Side-chain replacements in a minibinder against a Chloroflexota killer suppression protein

The site on the killer suppression protein from Chloroflexota posed a mixed chemical problem. Aromatic and aliphatic side chains lay beside arginines and aspartates, so a binder had to cover nonpolar surface while leaving the nearby charges either paired or in water.

The target, possibly one domain of the protein: MDVYFASERLAKLLQTPRACTREFGPANAKWIPRRLDNLRFAANLHVMYSLPGGLHPLHGDRAETFAIKLQHGYRLIIAPADTPPPRKPDGGLDLEAIRSVTVLAVEDYHD

The starting design, a helical minibinder of 63 residues: MTLEELQRLIDEARPIFQEHIARLEAQGGSPDIERRMEQLASAFGDMVAEMIERYRREQAARQ

In silico complex, binder last:
């Protein structure tokens, strides 16, 4: 898939190993690039359900965004890049038609 | 996941990986480009290994 970032600063942060180590620790400095490459090699968003880290839909004011597991309670937060996103007839997202994503954040999901 | 699903996921990912490698090869053979190609190949190999390991764990859990 095509992988975009919400900002140039976020793109630099997540693609610089030393910065990742400072912000997210040494384990996630290895796993963030690995999850980004998983997204790059996946044909569509639905494939992520079959990969380690999974694909976890978020709800409420963060509906139609997704979390991918990292280490130590961190998550990679992504959304479909297309506006509007591809949808099924029932109105739900068509994950097999989503071939571009935007990385929104890396977040600590409470310990 | 079935063995057929595992094979399909790998086969779908391989040409995408090869396209990324081909774009880097087109930029020349500088040490930075060669390092990035090695990083991509390692990442692809690790992703395949993770999918295989997940498949093995699921099969073992059924037995």
């Amino acid at each position: 898939m095509d992988v975009y970032f919400a900002s140039e600063r976020l793109a630099k942060l997540l693609q610089t190993p030393r910065a990742c180590t400072r912000e997210f620790g040494p384990a996630n400095a290895k796993w963030i690039p690995r999850r980004l490459d998983n997204l790059r090699f996946a044909a569509n968003l639905h494939v992520m359900y079959s990969l380690p880290g999974g694909l976890h839909p978020l709800h409420g004011d963060r509906a139609e965004t997704f979390a991918i597991k990292l280490q130590h309670g961190y998550r990679l937060i992504i959304a479909p890049a297309d506006t509007p996103p591809p949808r099924k007839p029932d109105g739900g997202l068509d994950l097999e038609a989503i071939r571009s994503v935007t990385v929104l954040a890396v977040e600590d999901y409470h310990d | 996941m079935t063995l057929e699903e595992l094979q399909r996921l790998i086969d779908e990912a391989r040409p995408i990986f090869q396209e990324h490698i081909a774009r880097l090869e087109a930029q020349g053979g500088s040490p930075d480009i060669e390092r990035r190609m090695e990083q991509l190949a390692s990442a692809f190999g690790d992703m395949v290994a993770e999918m295989i390991e997940r498949y093995r764990r699921e099969q073992a859990a059924r037995q």

All structures and binding effects here were computed, so they are plausible estimates and not measurements.

At the start, binder residues I16 and F17 in helix 1 and L40, F44 and M47 in helix 2 surrounded target F41. Binder R36, D46 and E50 formed salt bridges with target D37, R34 and R35, respectively. Each step made one replacement in the working design, meaning the best binder up to that point.

Step 1. A43P replaced a helix 2 alanine that rested against target D37. The predicted effect was negative, and alanine stayed. The variant could not be placed reliably on the target. Proline lacks the backbone NH needed for helical hydrogen bonding, so it probably distorted the helix.

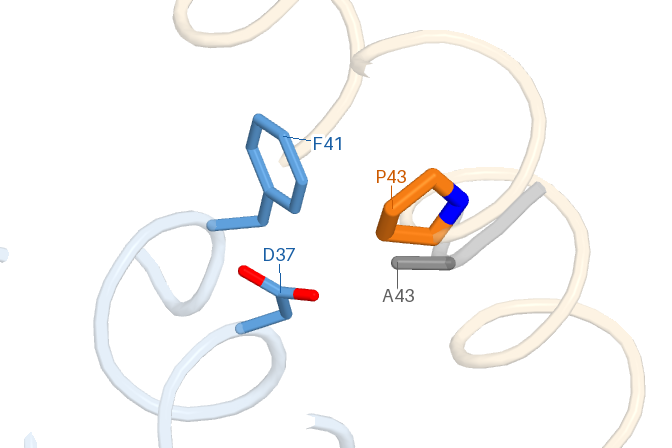
A43P beside target D37 and F41, with the old side chain in gray, the new one in orange and target residues in blue. Dashes in these pictures mark polar contacts in a single prediction; the text follows the consensus of the predictions, so the two can differ.

Step 2. Q27M changed a helix 1 glutamine that had no consistent contact with the target. The calculation favored it, and it entered the working design. M27 made no lasting contact either. Elsewhere, binder M47 gained packing against target A42, while binder E50 lost its packing against target W31 and P52. Any benefit was presumably indirect, perhaps through how the helices sat together.

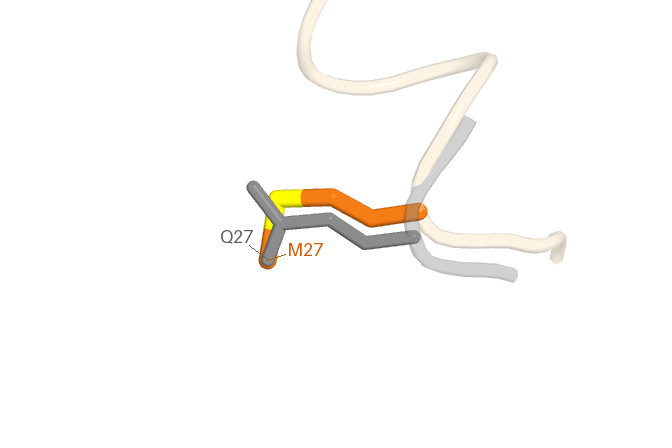
Q27M, with no target residue near enough to be drawn.

Step 3. H20R put arginine in place of a helix 1 histidine that leaned on target F41. The predicted effect was strongly negative, so H20 remained. No dependable binding geometry emerged. A longer, positively charged side chain may have been a poor match for a spot next to target R40.

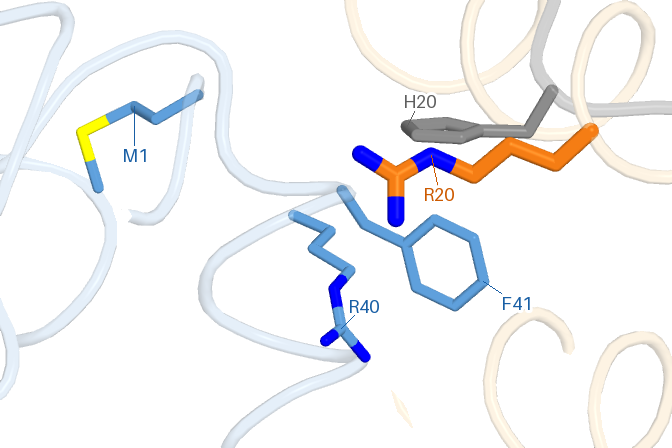
H20R with target M1, R40 and F41.

Step 4. A13I enlarged a helix 1 alanine that only grazed target F41. It was disfavored by the calculation and set aside. I13 did pack against F41, and binder E50 and M51 gained contact with target P52. However, binder L9 shifted from target V47 to S50, and binder M47 lost target A42. The branched side chain may have nudged the binder into a less suitable seating despite the added contacts.

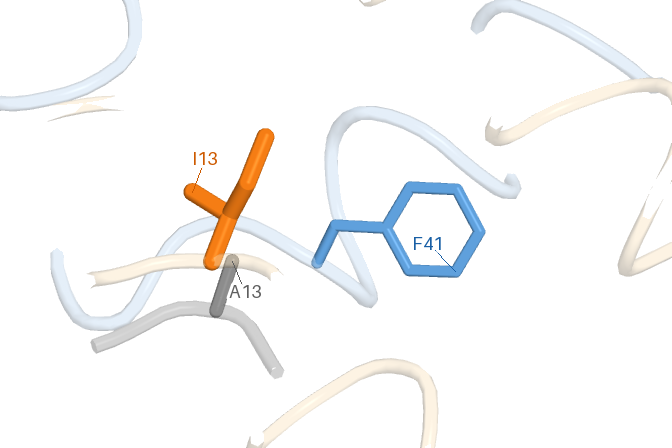
A13I next to target F41.

Step 5. L40F introduced an aromatic ring where a helix 2 leucine touched target F41. The calculation strongly disfavored it, and leucine was kept. The binder's placement became uncertain. Two phenyl rings can pack well together, but the space around target F41 was probably too tight for this one.

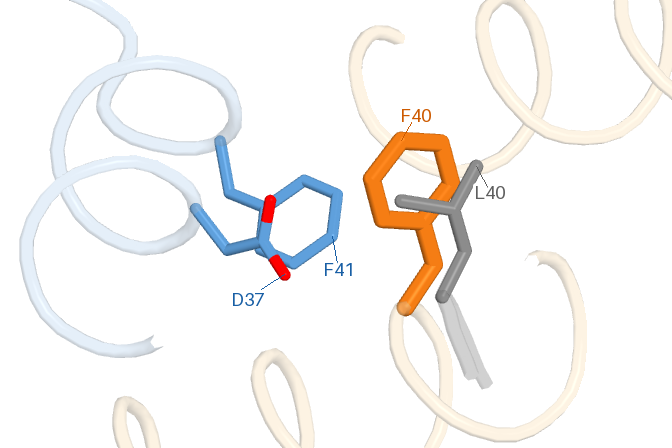
L40F with target D37 and F41.

Step 6. D46Y replaced the helix 2 aspartate that lay against target R34 and formed a salt bridge with it. A large negative effect was predicted, and the working design was unchanged. No trustworthy complex was obtained. Tyrosine removed the charge facing the arginine and added bulk, either of which could have contributed.

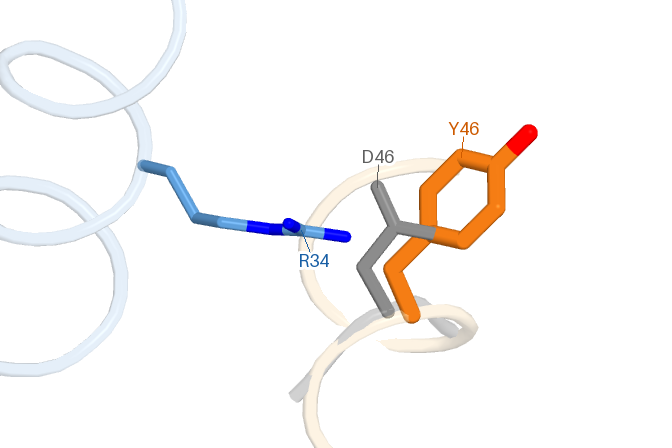
D46Y overlaid on the earlier design's pose, beside target R34.

Step 7. R54M exchanged a helix 2 arginine that contacted target S50 and P52. This was strongly disfavored by the calculation, so R54 stayed. The variant had no well-defined position on the target. Methionine could in principle have supplied similar packing, so the old contacts did not explain the size of the penalty.

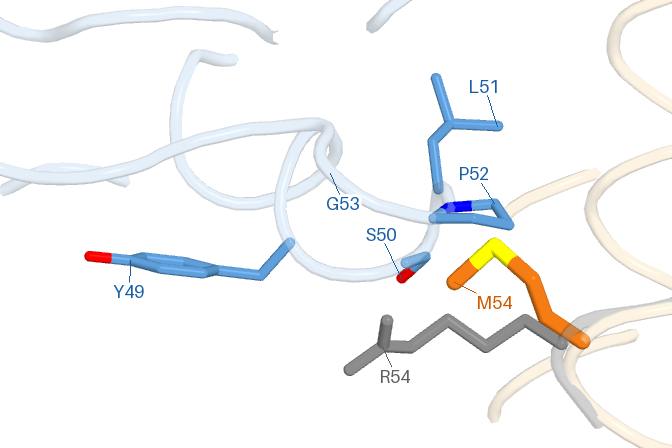
R54M laid onto the earlier design's pose, with target Y49, S50, L51, P52 and G53.

Step 8. L9F altered a helix 1 leucine that sat against target V47. The predicted effect was large and negative, and the replacement was dropped. No reliable arrangement of the two chains was found. The broad, rigid ring may not have fitted where leucine did.

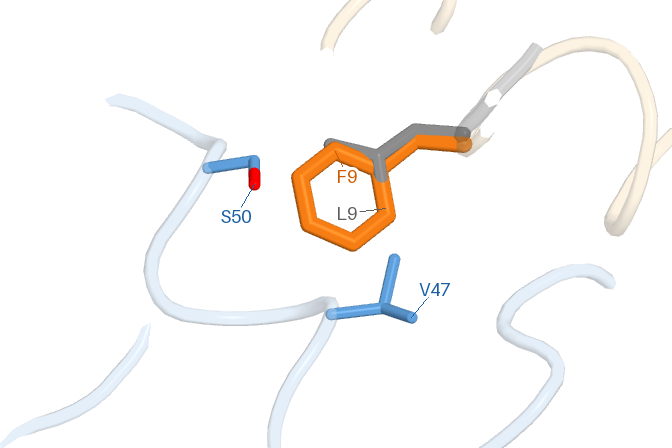
L9F superimposed on the earlier design's pose, near target V47 and S50.

Step 9. F17M replaced the helix 1 phenylalanine that met target F41. The predicted effect was positive, and M17 joined M27 in the working design. Methionine kept the F41 contact. Binder A43 now reached F41 too, binder H20 moved from target F41 to R40, and binder M47 traded target A42 for P52. Binder R54 stopped packing against target S50. A flexible nonpolar chain probably let its neighbors settle around the target ring more easily.

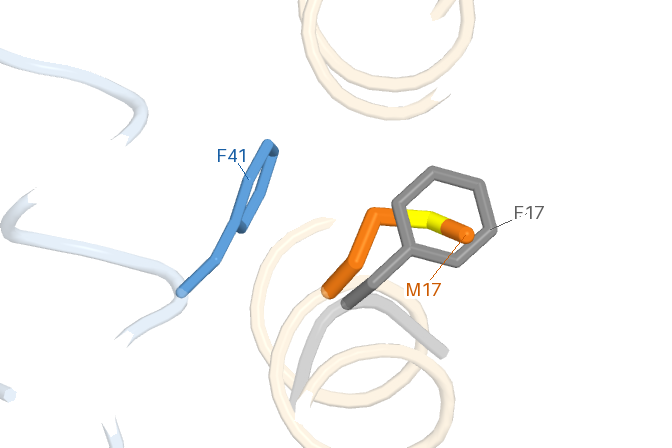
F17M against target F41.

Step 10. D46S put serine in place of the aspartate paired with target R34. The calculation strongly disfavored it, and D46 was retained. The binding geometry was unresolved. Since small serine and large tyrosine had both fared badly, loss of the negative charge was a likelier cause than size.

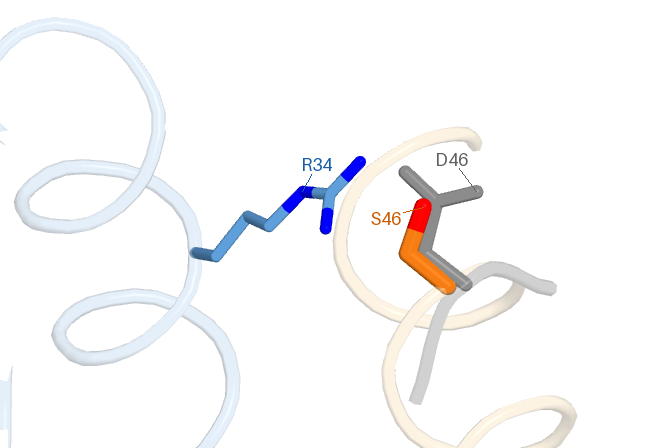
D46S placed on the earlier design's pose, with target R34.

Step 11. L40F was tried again, now with M17 present and binder L40 still touching target F41. Once more the predicted effect was strongly negative, and leucine stayed. No credible placement resulted. The slimmer residue at binder position 17 had apparently not made room for a ring at position 40.

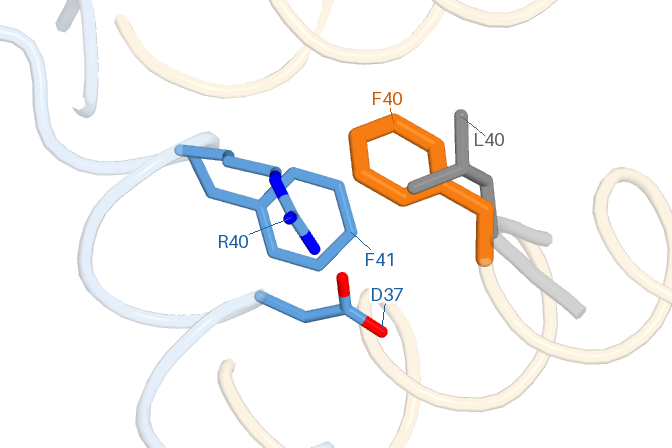
L40F with target D37, R40 and F41.

Step 12. D11E lengthened a helix 1 aspartate that had no regular partner on the target. It was strongly disfavored by the calculation and discarded. E11 had no regular partner either, and the charge was the same. The contacts offered no explanation.

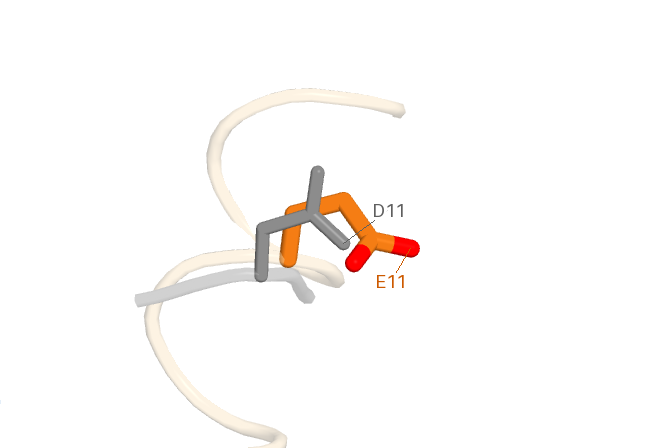
D11E, with no target residue within drawing range.

Step 13. M17E placed glutamate where the binder's methionine lay against target F41. A strongly negative effect was predicted, so M17 was kept. The complex could not be modelled with confidence. Phenylalanine and methionine had both offered nonpolar surface here, whereas a carboxylate would probably have had to shed water without gaining a compensating partner.

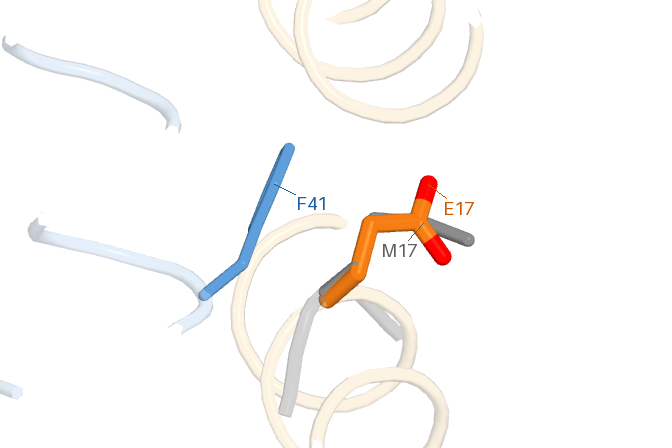
M17E overlaid on the earlier design's pose, next to target F41.

Step 14. M1E changed the binder's first residue, which lay in a loop and just brushed target S50. The calculation strongly disfavored the replacement, and it was not carried forward. The variant lacked a reliable bound position. So light an original contact did not account for so large an effect.

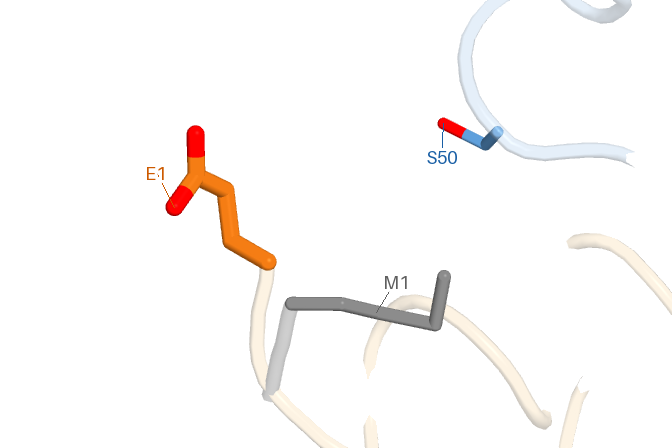
Binder replacement M1E laid onto the earlier design's pose, near target S50.

Step 15. A43N gave an amide side chain to the helix 2 position where alanine touched target D37 and F41. The predicted effect was strongly positive, and N43 was added to the working design. Asparagine packed against target R34 and D37 and formed a hydrogen bond to D37, while the F41 contact disappeared. A short hydrogen-bond donor probably suited this charged border of the site, and unlike proline it preserved the backbone NH.

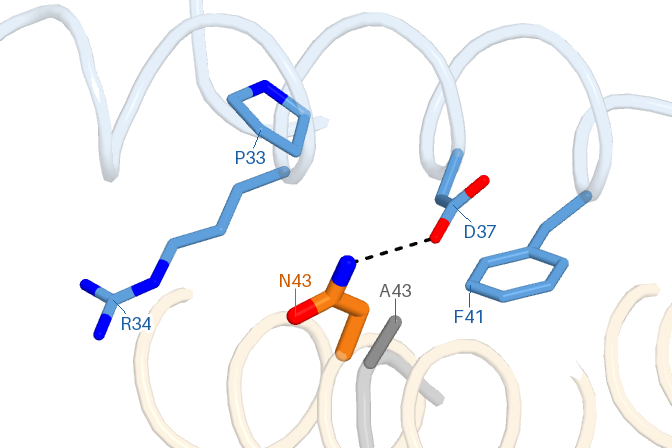
A43N among target P33, R34, D37 and F41.

Step 16. E12R reversed the charge of a helix 1 glutamate that rested on target A43. The predicted effect was roughly neutral, and E12 stayed. R12 made no persistent target contact, which suggested that the original packing had contributed little.

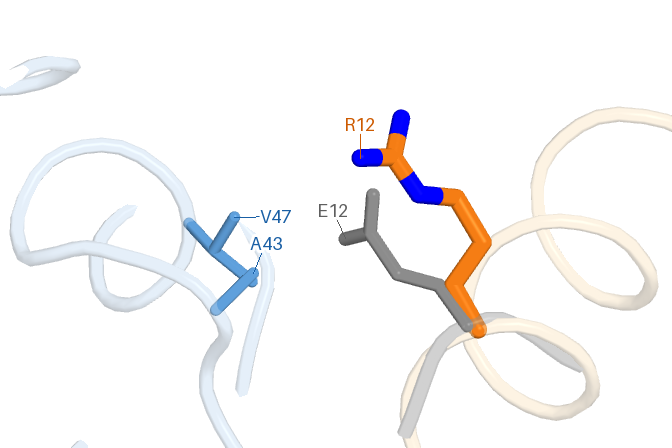
E12R near target A43 and V47.

Step 17. E12D kept the charge but shortened the same glutamate beside target A43. The calculation showed no clear preference, leaving the working design as it was. D12 also lacked a stable contact. Taken with the arginine result, this implied that neither charge nor reach mattered much here.

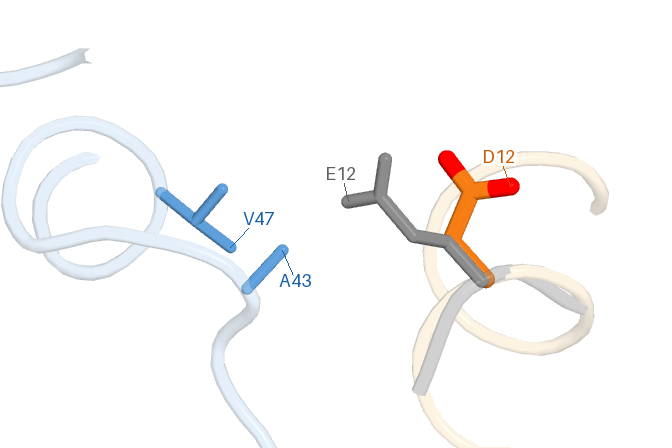
E12D near target A43 and V47.

Step 18. R54T replaced the helix 2 arginine, which by then donated hydrogen bonds to the backbone of target S50 and L51. Little change was predicted, and R54 was retained. T54 had no sustained contact with the target, so those hydrogen bonds appeared dispensable. The earlier penalty for R54M may therefore have been particular to methionine, or to the design in which it was tried.

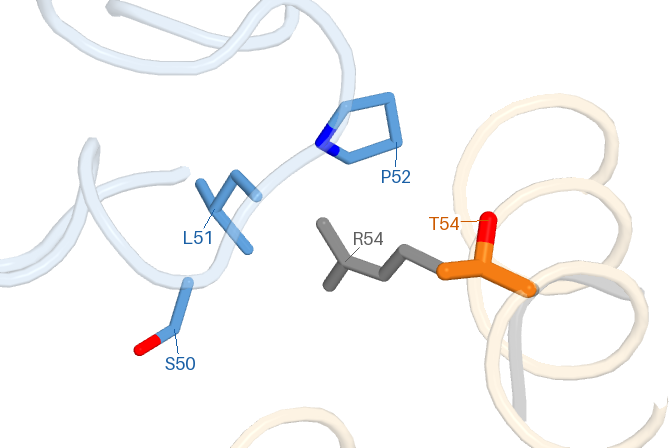
R54T with target S50, L51 and P52.

Step 19. E50L substituted leucine for a helix 2 glutamate that touched target W31 and P52 and formed a salt bridge with target R35. It was strongly disfavored by the calculation, and E50 remained. No convincing bound arrangement was produced. Leucine could offer nonpolar surface but could not pair with the arginine, so the missing charge was the likely cause.

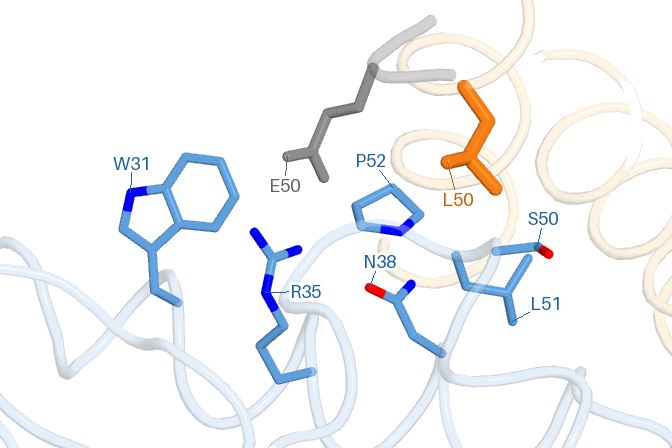
E50L superimposed on the earlier design's pose, with target W31, R35, N38, S50, L51 and P52.

The best design overall carried F17M/Q27M/A43N. The calculation strongly favored it over the start, and its interface was predicted with confidence.

Its sequence: MTLEELQRLIDEARPIMQEHIARLEAMGGSPDIERRMEQLASNFGDMVAEMIERYRREQAARQ

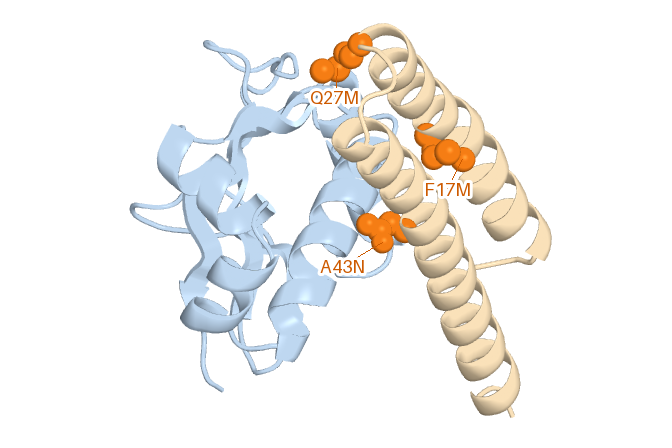
The whole final complex, with the target in pale blue, the binder in pale orange and the side chains that differ from the start as orange spheres.

The predictions favored a close but uncrowded nonpolar pocket around target F41, built from binder A13, I16, M17, L40, F44 and M47. At position 17, flexible methionine was preferred to phenylalanine, and glutamate was strongly disfavored. Extra bulk was disfavored at positions 13 and 40, as it was at L9 outside the pocket. Binder M47 and M51 extended the nonpolar contact over target L51 and P52.

Around that core, the predictions favored matched polar partners: acidic side chains at binder positions 46 and 50 for target R34 and R35, asparagine at 43 to hydrogen-bond with target D37, and histidine over arginine at 20, beside target R40. Binder R23 and R36 formed modelled salt bridges with target D2 and D37, but neither was varied. Position 12 tolerated both replacements, and position 54 tolerated threonine, although methionine fared poorly there in an earlier design. Results at binder positions 1, 11 and 27 warned that residues with little or no contact could still shift the prediction. The main things to avoid, by these calculations, were crowding or charge against target F41, proline in the middle of helix 2, and loss of the acids facing target R34 and R35.